The target is the transcription antitermination protein NusB: MTQDNSPAKPKAPPKSARRRARELALQGLYQWLLNRNDPGVVEAHLHDAQGFNKADRAHFDALLHGAIREEATLTESFTPFLDRPVAELSPVERAALLVGAYELVHCVDIPYKVVINEAVELAKTFGGVEGYKYVNGVLDKLAAQVRAVEVAARR

The starting binder is a nanobody (VHH): EVQLVESGGGVVQPGGSLRLSCAASGFPVSDELMSWVRQAPGKGPEWVSWISVSETYIFYADSVKGRFTISRDNSKNTLYLQMNSLRPEDTALYYCATDAELASGGFSSSQGTLVTVSS

The predicted pose of the binder on its target:
């Protein structure tokens, strides 16, 4: 039996290779936001992280290096929806928003609701209760801008 | 009011050990990503370690990996940093911080604890 169907609360499904890629990318972005180390150094540190060999490597590479390369542009995309200056965002909030914004803009094969849910799960895993609600609200507004056709179709 | 109080610093010889404590009040330490940051004389801050809310994810800077261990005790609302095999380059003022405090530009609720490693 590969799944637990007990009457207790349903267990979370096994962590996907793509979710692992997002978690590793958040860890790298967090590290980069704080220390601004060369992205190659950040990536090398993560190669030793537990679970790295189970992650979707192509997606991890795209998220980490893409979000770093495009950090200014991605930040500009969600800035109109912030209630405070970017500098006042916690590093967890900033990293989760960068992952989410990158996927909304570049990973059009991922439904926008999945992108938002995954960014919220990152914020829950790494940060506190209020951070994930904020991430959800900002990305919901960003999705309405950058995925307008998809969002309208889901009315 | 949120407050963080560090303790456990001191003077120790190279190769020695210290355990730093960060007692939190005004919030549960389990509700935040918690960090240890150090600042050596004449240098900028360095992120030493952090522990996620879930405790599943822990980070160590390469300079301390294998020697330092972060942990927390929710019953005492306290964050810890066990520092083993200390080196002169570990000499610094050590602070704990929440993820939220890092956003607001500093460690306004704490004074840190000084660690001096010298023979």
């Amino acid at each position: 039996m590969t799944q637990d169907n007990s009457p207790a609360k349903p267990k979370a499904p096994p962590k996907s290779a793509r979710r692992r890629a997002r978690e590793l990318a958040l860890q790298g972005l967090y590290q980069w936001l704080l220390n601004r180390n060369d992205p190659g150094v950040v990536e090398a540190h993560l190669h030793d992280a537990q679970g790295f060999n189970k992650a979707d490597r192509a997606h991890f590479d795209a998220l980490l290096h893409g979000a770093i390369r495009e950090e200014a542009t991605l930040t500009e995309s969600f800035t109109p929806f912030l209630d405070r200056p970017v500098a006042e965002l916690s590093p967890v909030e900033r990293a989760a928003l960068l992952v989410g914004a990158y996927e909304l803009v570049h990973c059009v094969d991922i439904p926008y609701k999945v992108v938002i849910n995954e960014a919220v799960e990152l914020a829950k895993t790494f940060g506190g209760v209020e951070g994930y609600k904020y991430v959800n609200g900002v990305l919901d507004k960003l999705a309405a801008q950058v995925r307008a056709v998809e969002v309208a179709a889901r009315r | 009011e949120v407050q963080l109080v560090e303790s456990g610093g001191g003077v120790v010889q190279p190769g020695g050990s210290l355990r730093l404590s960060c007692a939190a009040s005004g919030f549960p330490v389990s509700d935040e990503l918690m960090s240890w940051v150090r600042q050596a004389p004449g240098k900028g801050p360095e992120w030493v370690s952090w522990i996620s809310v879930s405790e599943t994810y822990i980070f160590y800077a390469d300079s301390v990996k294998g020697r330092f261990t972060i942990s927390r005790d929710n019953s005492k609302n306290t964050l810890y940093l066990q520092m083993n095999s200390l080196r002169p380059e570990d000499t610094a003022l050590y602070y704990c911080a929440t993820d939220a405090e890092l956003a607001s530009g500093g460690f306004s609720s704490s004074q840190g604890t000084l660690v001096t490693v010298s023979s």

Residues are numbered sequentially along each chain, not by an antibody scheme. Nothing here has been assayed, and all structures and effects on binding are a model's predictions.

The site on NusB is mostly helical. In the starting complex, binder Leu33 and Trp50 lie against the target's aromatic Tyr30 and Phe126. Binder residues 52, 53 and 57 gather around target Thr125 to Gly127, where a helix gives way to a loop. Binder Trp47, Phe59 and Asp62 cover a patch formed by target Gln31, Leu34 and His45, while binder Asp99, Leu102 and Ala103 meet the target stretch from Glu88 to Val92. Each round alters the running best, initially the starting design, and is judged against it.

## Round 1: A103I

Binder Ala103 rests its methyl group against target Glu88, Leu89 and Ser90. A103I replaces it with a larger, branched hydrocarbon.

The result is a predicted loss, and alanine stays. Ile103 keeps the same neighbors and also reaches target Pro91, so added contact does not guarantee a better design. The bulk may be awkward to accommodate beside this partly polar surface.

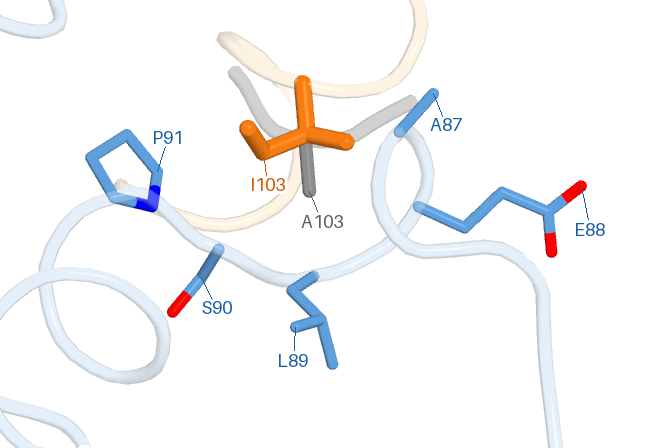
A103I beside target Ala87 to Pro91, with the old side chain in gray, the new one in orange and target residues in blue. The close-ups each come from a single predicted structure, whose polar contacts are dashed; only those that persist from model to model count as bonds in the text.

## Round 2: Y57K and A103Q

Binder Tyr57 hydrogen-bonds to target Lys15 and Glu23 and lies against Glu23, Thr125 and Phe126. Y57K exchanges its ring for a flexible, positive chain, while A103Q puts an amide in place of the methyl beside target Glu88 to Ser90.

The pair underperforms badly in silico and is dropped. No reliable bound arrangement emerges, so there are no new contacts to read. Losing the ring and bringing a positive charge near target Lys15 could both hurt, but the effects of the two substitutions cannot be separated.

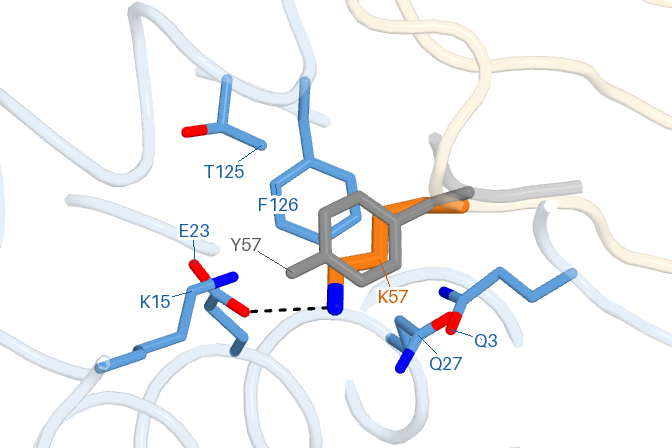
Y57K with target residues including Lys15, Glu23, Thr125 and Phe126.

## Round 3: D31E and Y57F

D31E lengthens an acidic binder side chain that only grazes target Gly127, Gly128 and Val129. Y57F keeps the ring of binder Tyr57 but removes the hydroxyl, its means of hydrogen bonding to target Lys15 and Glu23.

Together they are expected to enhance affinity, and both enter the running best. Binder Glu31 now touches target Val129, and binder Phe57 sits against target Glu23, Gln27, Thr125 and Phe126. Elsewhere, binder Val53 gains a backbone hydrogen bond to target Phe126, and binder Ala103 loses its packing against target Glu88. The tyrosine's hydrogen bonds appear dispensable, although neither substitution can be credited alone.

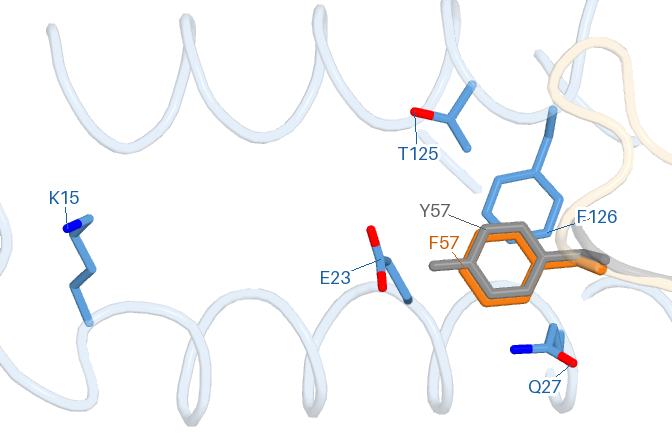
Y57F among target Lys15, Glu23, Gln27, Thr125 and Phe126.

## Round 4: D99T

Binder Asp99 hydrogen-bonds to target Tyr30, Ser90 and the backbone of Val92, and also presses against that valine. D99T substitutes a neutral, branched side chain.

The predicted loss is large, so aspartate is retained. The model cannot place the variant on the target with confidence. A carboxylate can accept hydrogen bonds from several directions at once, and threonine's hydroxyl probably cannot sustain the same network.

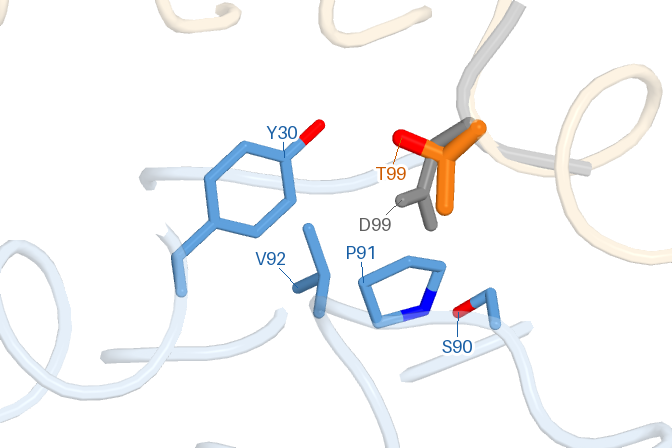
D99T with target Tyr30, Ser90, Pro91 and Val92.

## Round 5: L33K

In the running best, binder Leu33 nestles among target Tyr30, Val92 and Phe126. L33K trades it for a longer side chain ending in a positive charge.

This substitution is predicted to be very harmful and is set aside. Again there is no dependable structure of the complex. The likely cause is the cost of stripping water from a charged group to bury it among largely nonpolar neighbors.

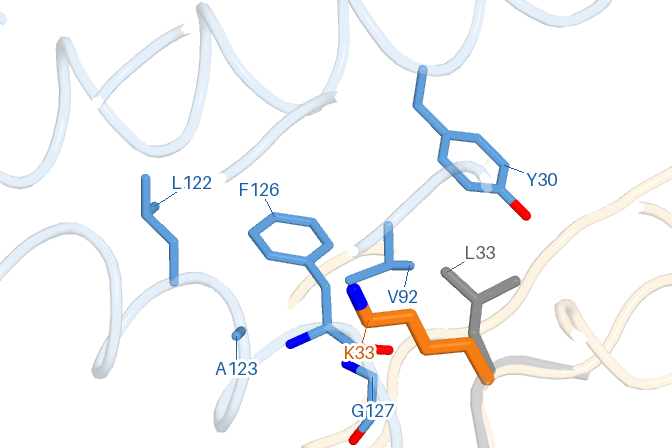
L33K, laid onto the earlier design's pose, with target residues including Tyr30, Val92 and Phe126.

## Round 6: F59I

Binder Phe59 leans on target His45. F59I keeps the position hydrophobic but replaces the flat ring with a branched chain.

The variant underperforms in silico, and phenylalanine remains. Ile59 contacts target Gln27 and Gln31 instead of His45. Binder Trp47 picks up contacts with target Asn35, but binder Leu33 parts from target Val92, and binder Val53 loses its packing and backbone hydrogen bond with target Phe126. These scattered changes suggest that the ring helps set how the whole nanobody sits.

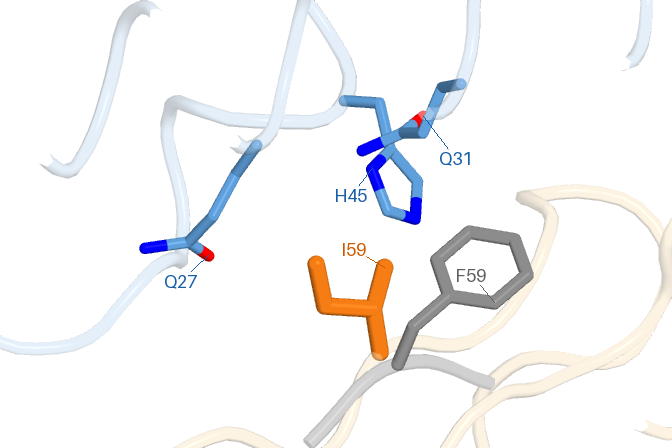
F59I with target Gln27, Gln31 and His45.

## Round 7: V53Y

Binder Val53 lies against target Phe126 and Gly127, and its backbone hydrogen-bonds to the target backbone at Thr125 and Phe126. V53Y introduces a much larger, aromatic side chain.

The substitution is expected to reduce affinity and is not kept. Tyr53 hydrogen-bonds to the backbone of target Lys124 and touches Thr125 and Gly127, but the backbone pairing made by binder residues 53 and 54 disappears. A compact side chain probably lets the two main chains fit together more closely.

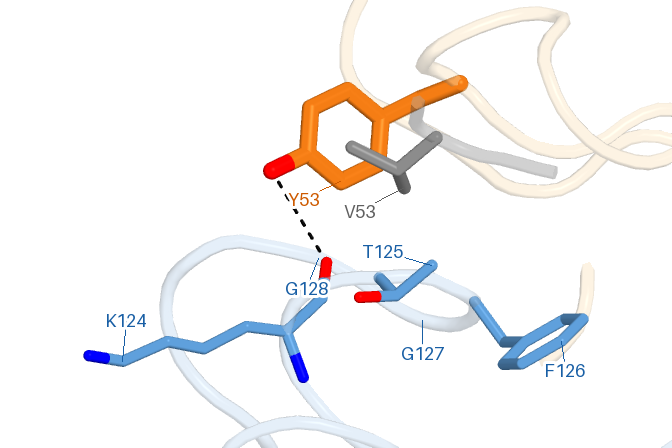
V53Y alongside target Lys124 to Gly128.

## Round 8: A103T

Binder Ala103 now only brushes the target stretch from Ala87 to Pro91. A103T adds a hydroxyl and a methyl group.

The change is predicted to be harmless but brings no clear benefit, so the running best keeps alanine. Thr103 settles against target Glu88, Leu89 and Ser90. Taken with the isoleucine result, this suggests that the position tolerates modest growth without rewarding extra contact.

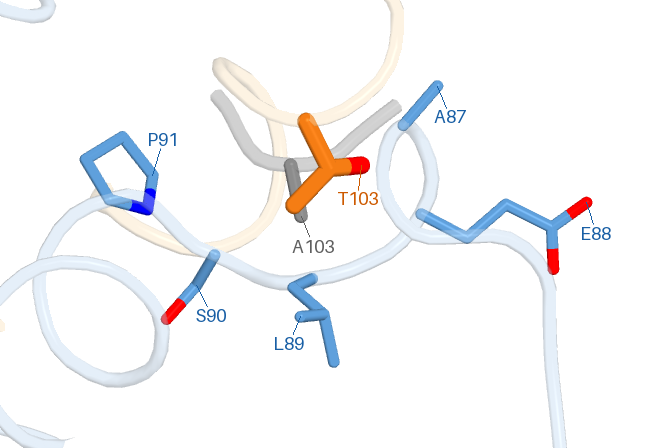
A103T beside target Ala87 to Pro91.

## Round 9: F59V and L102N

F59V shrinks the binder side chain that meets target His45. L102N puts a polar amide in place of binder Leu102, which rests on target Pro91.

A large predicted loss follows, and neither substitution is carried forward. Binder Val59 scarcely reaches target Gln27, and binder Val53 loses its backbone hydrogen bond to target Phe126. Binder Asn102 still contacts target Pro91. Removal of the ring is a plausible contributor, given round 6, but the asparagine's share is unknown.

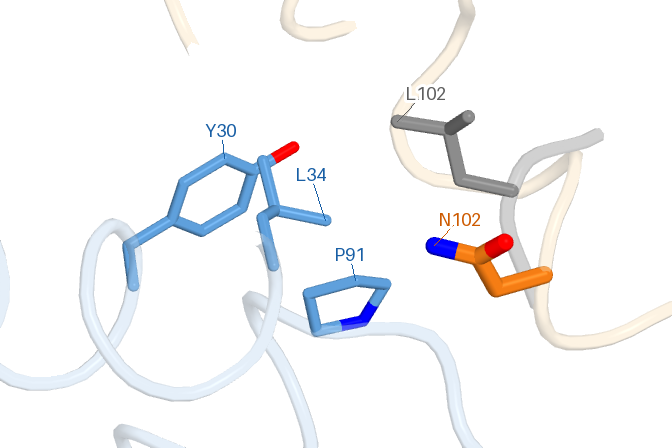
L102N with target Tyr30, Leu34 and Pro91.

## Round 10: F59K

F59K replaces the ring of binder Phe59, which lies against target His45, with a flexible, positively charged chain.

In silico the variant underperforms by a wide margin, leaving the running best unchanged. Lys59 makes only glancing contact with target Gln27, His45 and Leu46, and binder Leu33 draws away from target Phe126. Lysine offers no broad face for packing, and its charged tip probably prefers the solvent.

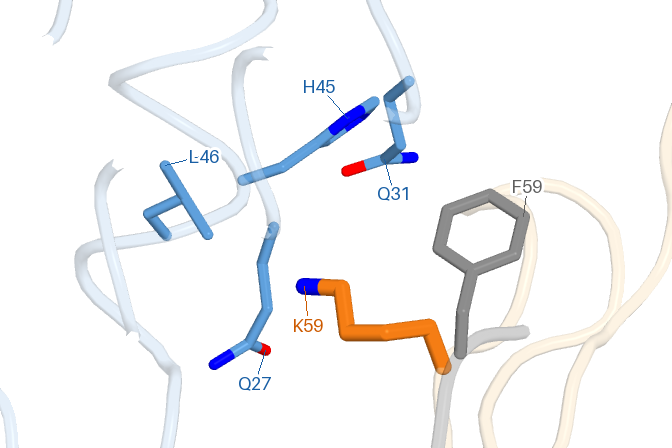
F59K with target Gln27, Gln31, His45 and Leu46.

## Round 11: T56E

Binder Thr56 has no consistent contact with the target. T56E gives the position more length and a negative charge.

This yields a predicted gain, and Glu56 joins the running best. It forms a salt bridge with target Lys15, although it also comes near the like-charged target Glu23. Binder Ser54 gains packing against target Thr125. Attraction to the lysine plausibly outweighs repulsion from the glutamate.

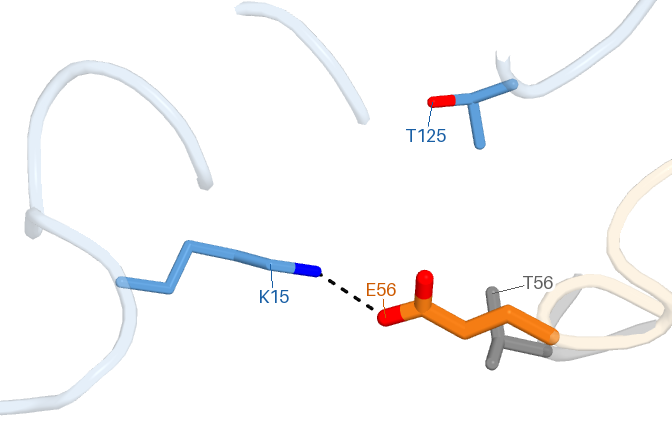
T56E with target Lys15 and Thr125.

## Round 12: S52A

Binder Ser52 sits against target Phe126. S52A removes its hydroxyl and leaves a methyl group.

The substitution is predicted to be helpful and is carried forward. Ala52 touches the same target residue, while binder Leu33 loses contact with target Phe126 and binder Ser54 loses a hydrogen bond to the backbone of target Thr125. The contacts do not explain the gain. One possibility is that a methyl is cheaper to bury against an aromatic ring than a hydroxyl is.

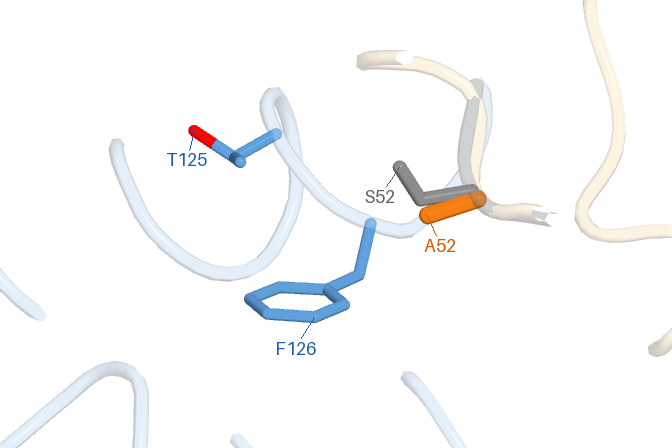
S52A next to target Thr125 and Phe126.

## Round 13: F59Y

In the running best, binder Phe59 contacts both Gln31 and His45 of the target. F59Y adds a hydroxyl to the tip of its ring.

Predicted binding is essentially unchanged, and phenylalanine stays. Tyr59 has the same partners. Since isoleucine and lysine both fare worse here, the aromatic ring seems to be the feature that matters.

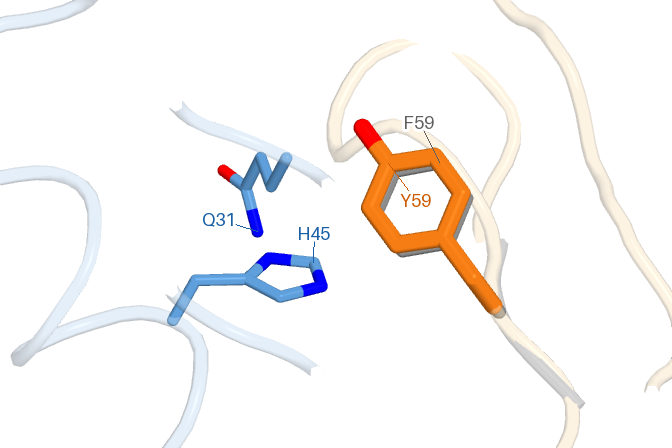
F59Y with target Gln31 and His45.

## Round 14: V53Q

Binder Val53 touches target Phe126 and Gly127 and shares a backbone hydrogen bond with that phenylalanine. V53Q makes the side chain longer and polar.

The model predicts a loss, so valine is kept. Gln53 preserves the backbone bond and the contact with target Gly127 but no longer packs against target Phe126. Tyrosine gives up this same packing, which suggests that valine's nonpolar fit matters in addition to the backbone pairing.

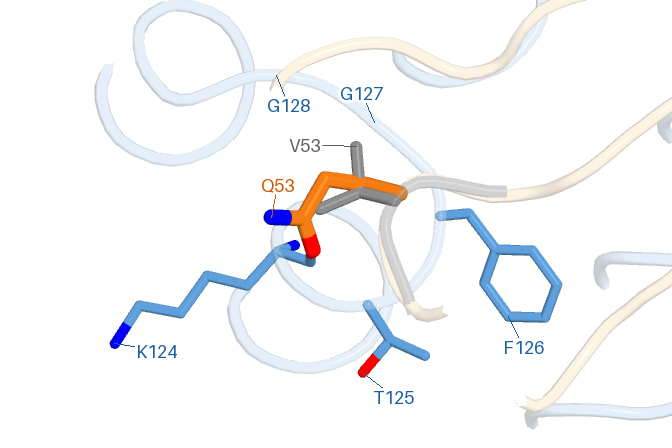
V53Q alongside target Lys124 to Gly128.

## Round 15: F57H and A103G

F57H puts a smaller, polar ring where binder Phe57 meets target Glu23, Gln27, Thr125 and Phe126. A103G removes the binder methyl group that touches target Ser90.

The combination is expected to reduce affinity and is not adopted. Binder His57 hydrogen-bonds to target Glu23 and Gln27 but packs against only Glu23 and Phe126, while binder Trp50 gains contact with target Gln27. Binder Gly103 hardly meets the target at all. The new hydrogen bonds may not repay the lost packing, or glycine may loosen its loop, and this round cannot distinguish the two.

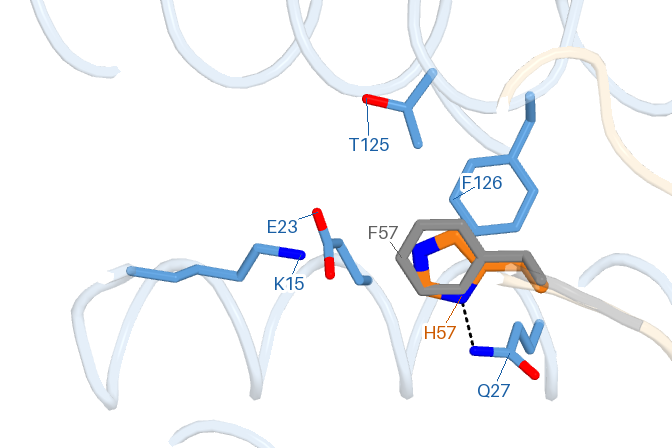
F57H among target Lys15, Glu23, Gln27, Thr125 and Phe126.

## Round 16: E56D

Binder Glu56 forms a salt bridge with target Lys15 and lies near target Glu23. E56D keeps the charge on a side chain one carbon shorter.

The substitution is about neutral in silico, and glutamate is retained. Asp56 lacks the salt bridge and only skims target Gln50, so that bridge alone is unlikely to explain round 11. A negative charge in this area may be enough, or moving away from target Glu23 may offset the lost pairing.

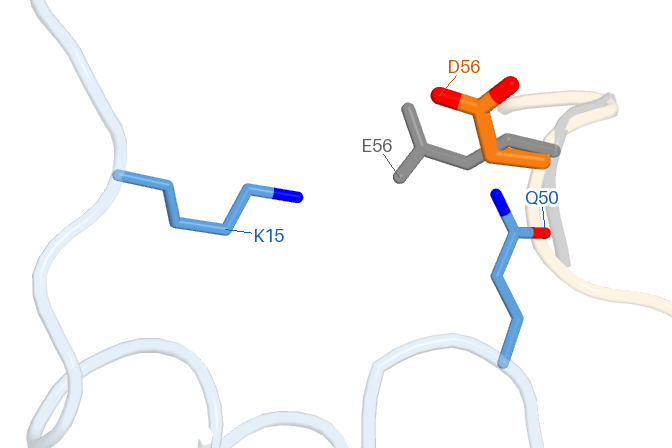
E56D with target Lys15 and Gln50.

## What NusB wants from a binder

The best design overall carries D31E, S52A, T56E and Y57F. It far outperforms the start in silico, and its interface is predicted with confidence.

Its sequence is: EVQLVESGGGVVQPGGSLRLSCAASGFPVSEELMSWVRQAPGKGPEWVSWIAVSEEFIFYADSVKGRFTISRDNSKNTLYLQMNSLRPEDTALYYCATDAELASGGFSSSQGTLVTVSS

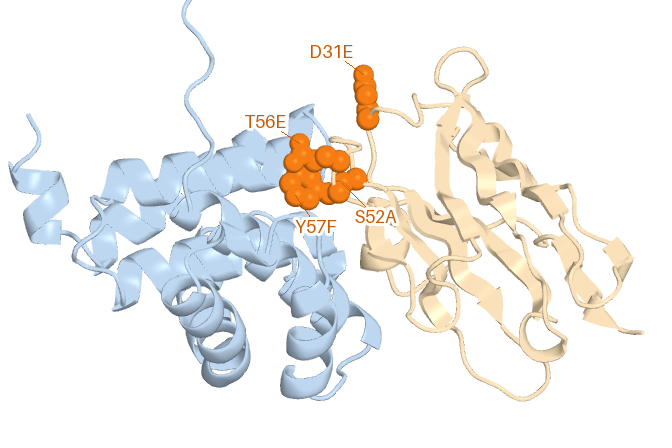
The whole final complex, with the target in pale blue, the binder in pale orange and the side chains that differ from the start as orange spheres.

The predictions favor a nonpolar surface over target Tyr30, Val92 and Phe126. The binder supplies it with Leu33, the small Ala52, the compact Val53 and the rings of Phe57 and Trp50, though the tryptophan is never varied. Binder position 59 does best with an aromatic ring, phenylalanine or tyrosine, against target Gln31 and His45.

Among polar features, the predictions favor binder Asp99, with its hydrogen bonds to target Tyr30, Ser90 and Val92, and an acidic residue at binder position 56, in the neighborhood of target Lys15. The best design also pairs the backbone of binder residues 53 and 54 with target Phe126 and Thr125. Alanine and threonine serve about equally at binder position 103, while binder Glu31 and Leu102 are never tested in isolation.

The changes to avoid in the binder, by these predictions, are lysine at 33 or 59, loss of the carboxylate at 99, loss of the ring at 59, long or bulky replacements at 53, and isoleucine at 103. Lysine and histidine at 57 are also suspect, although each appears only alongside a second substitution.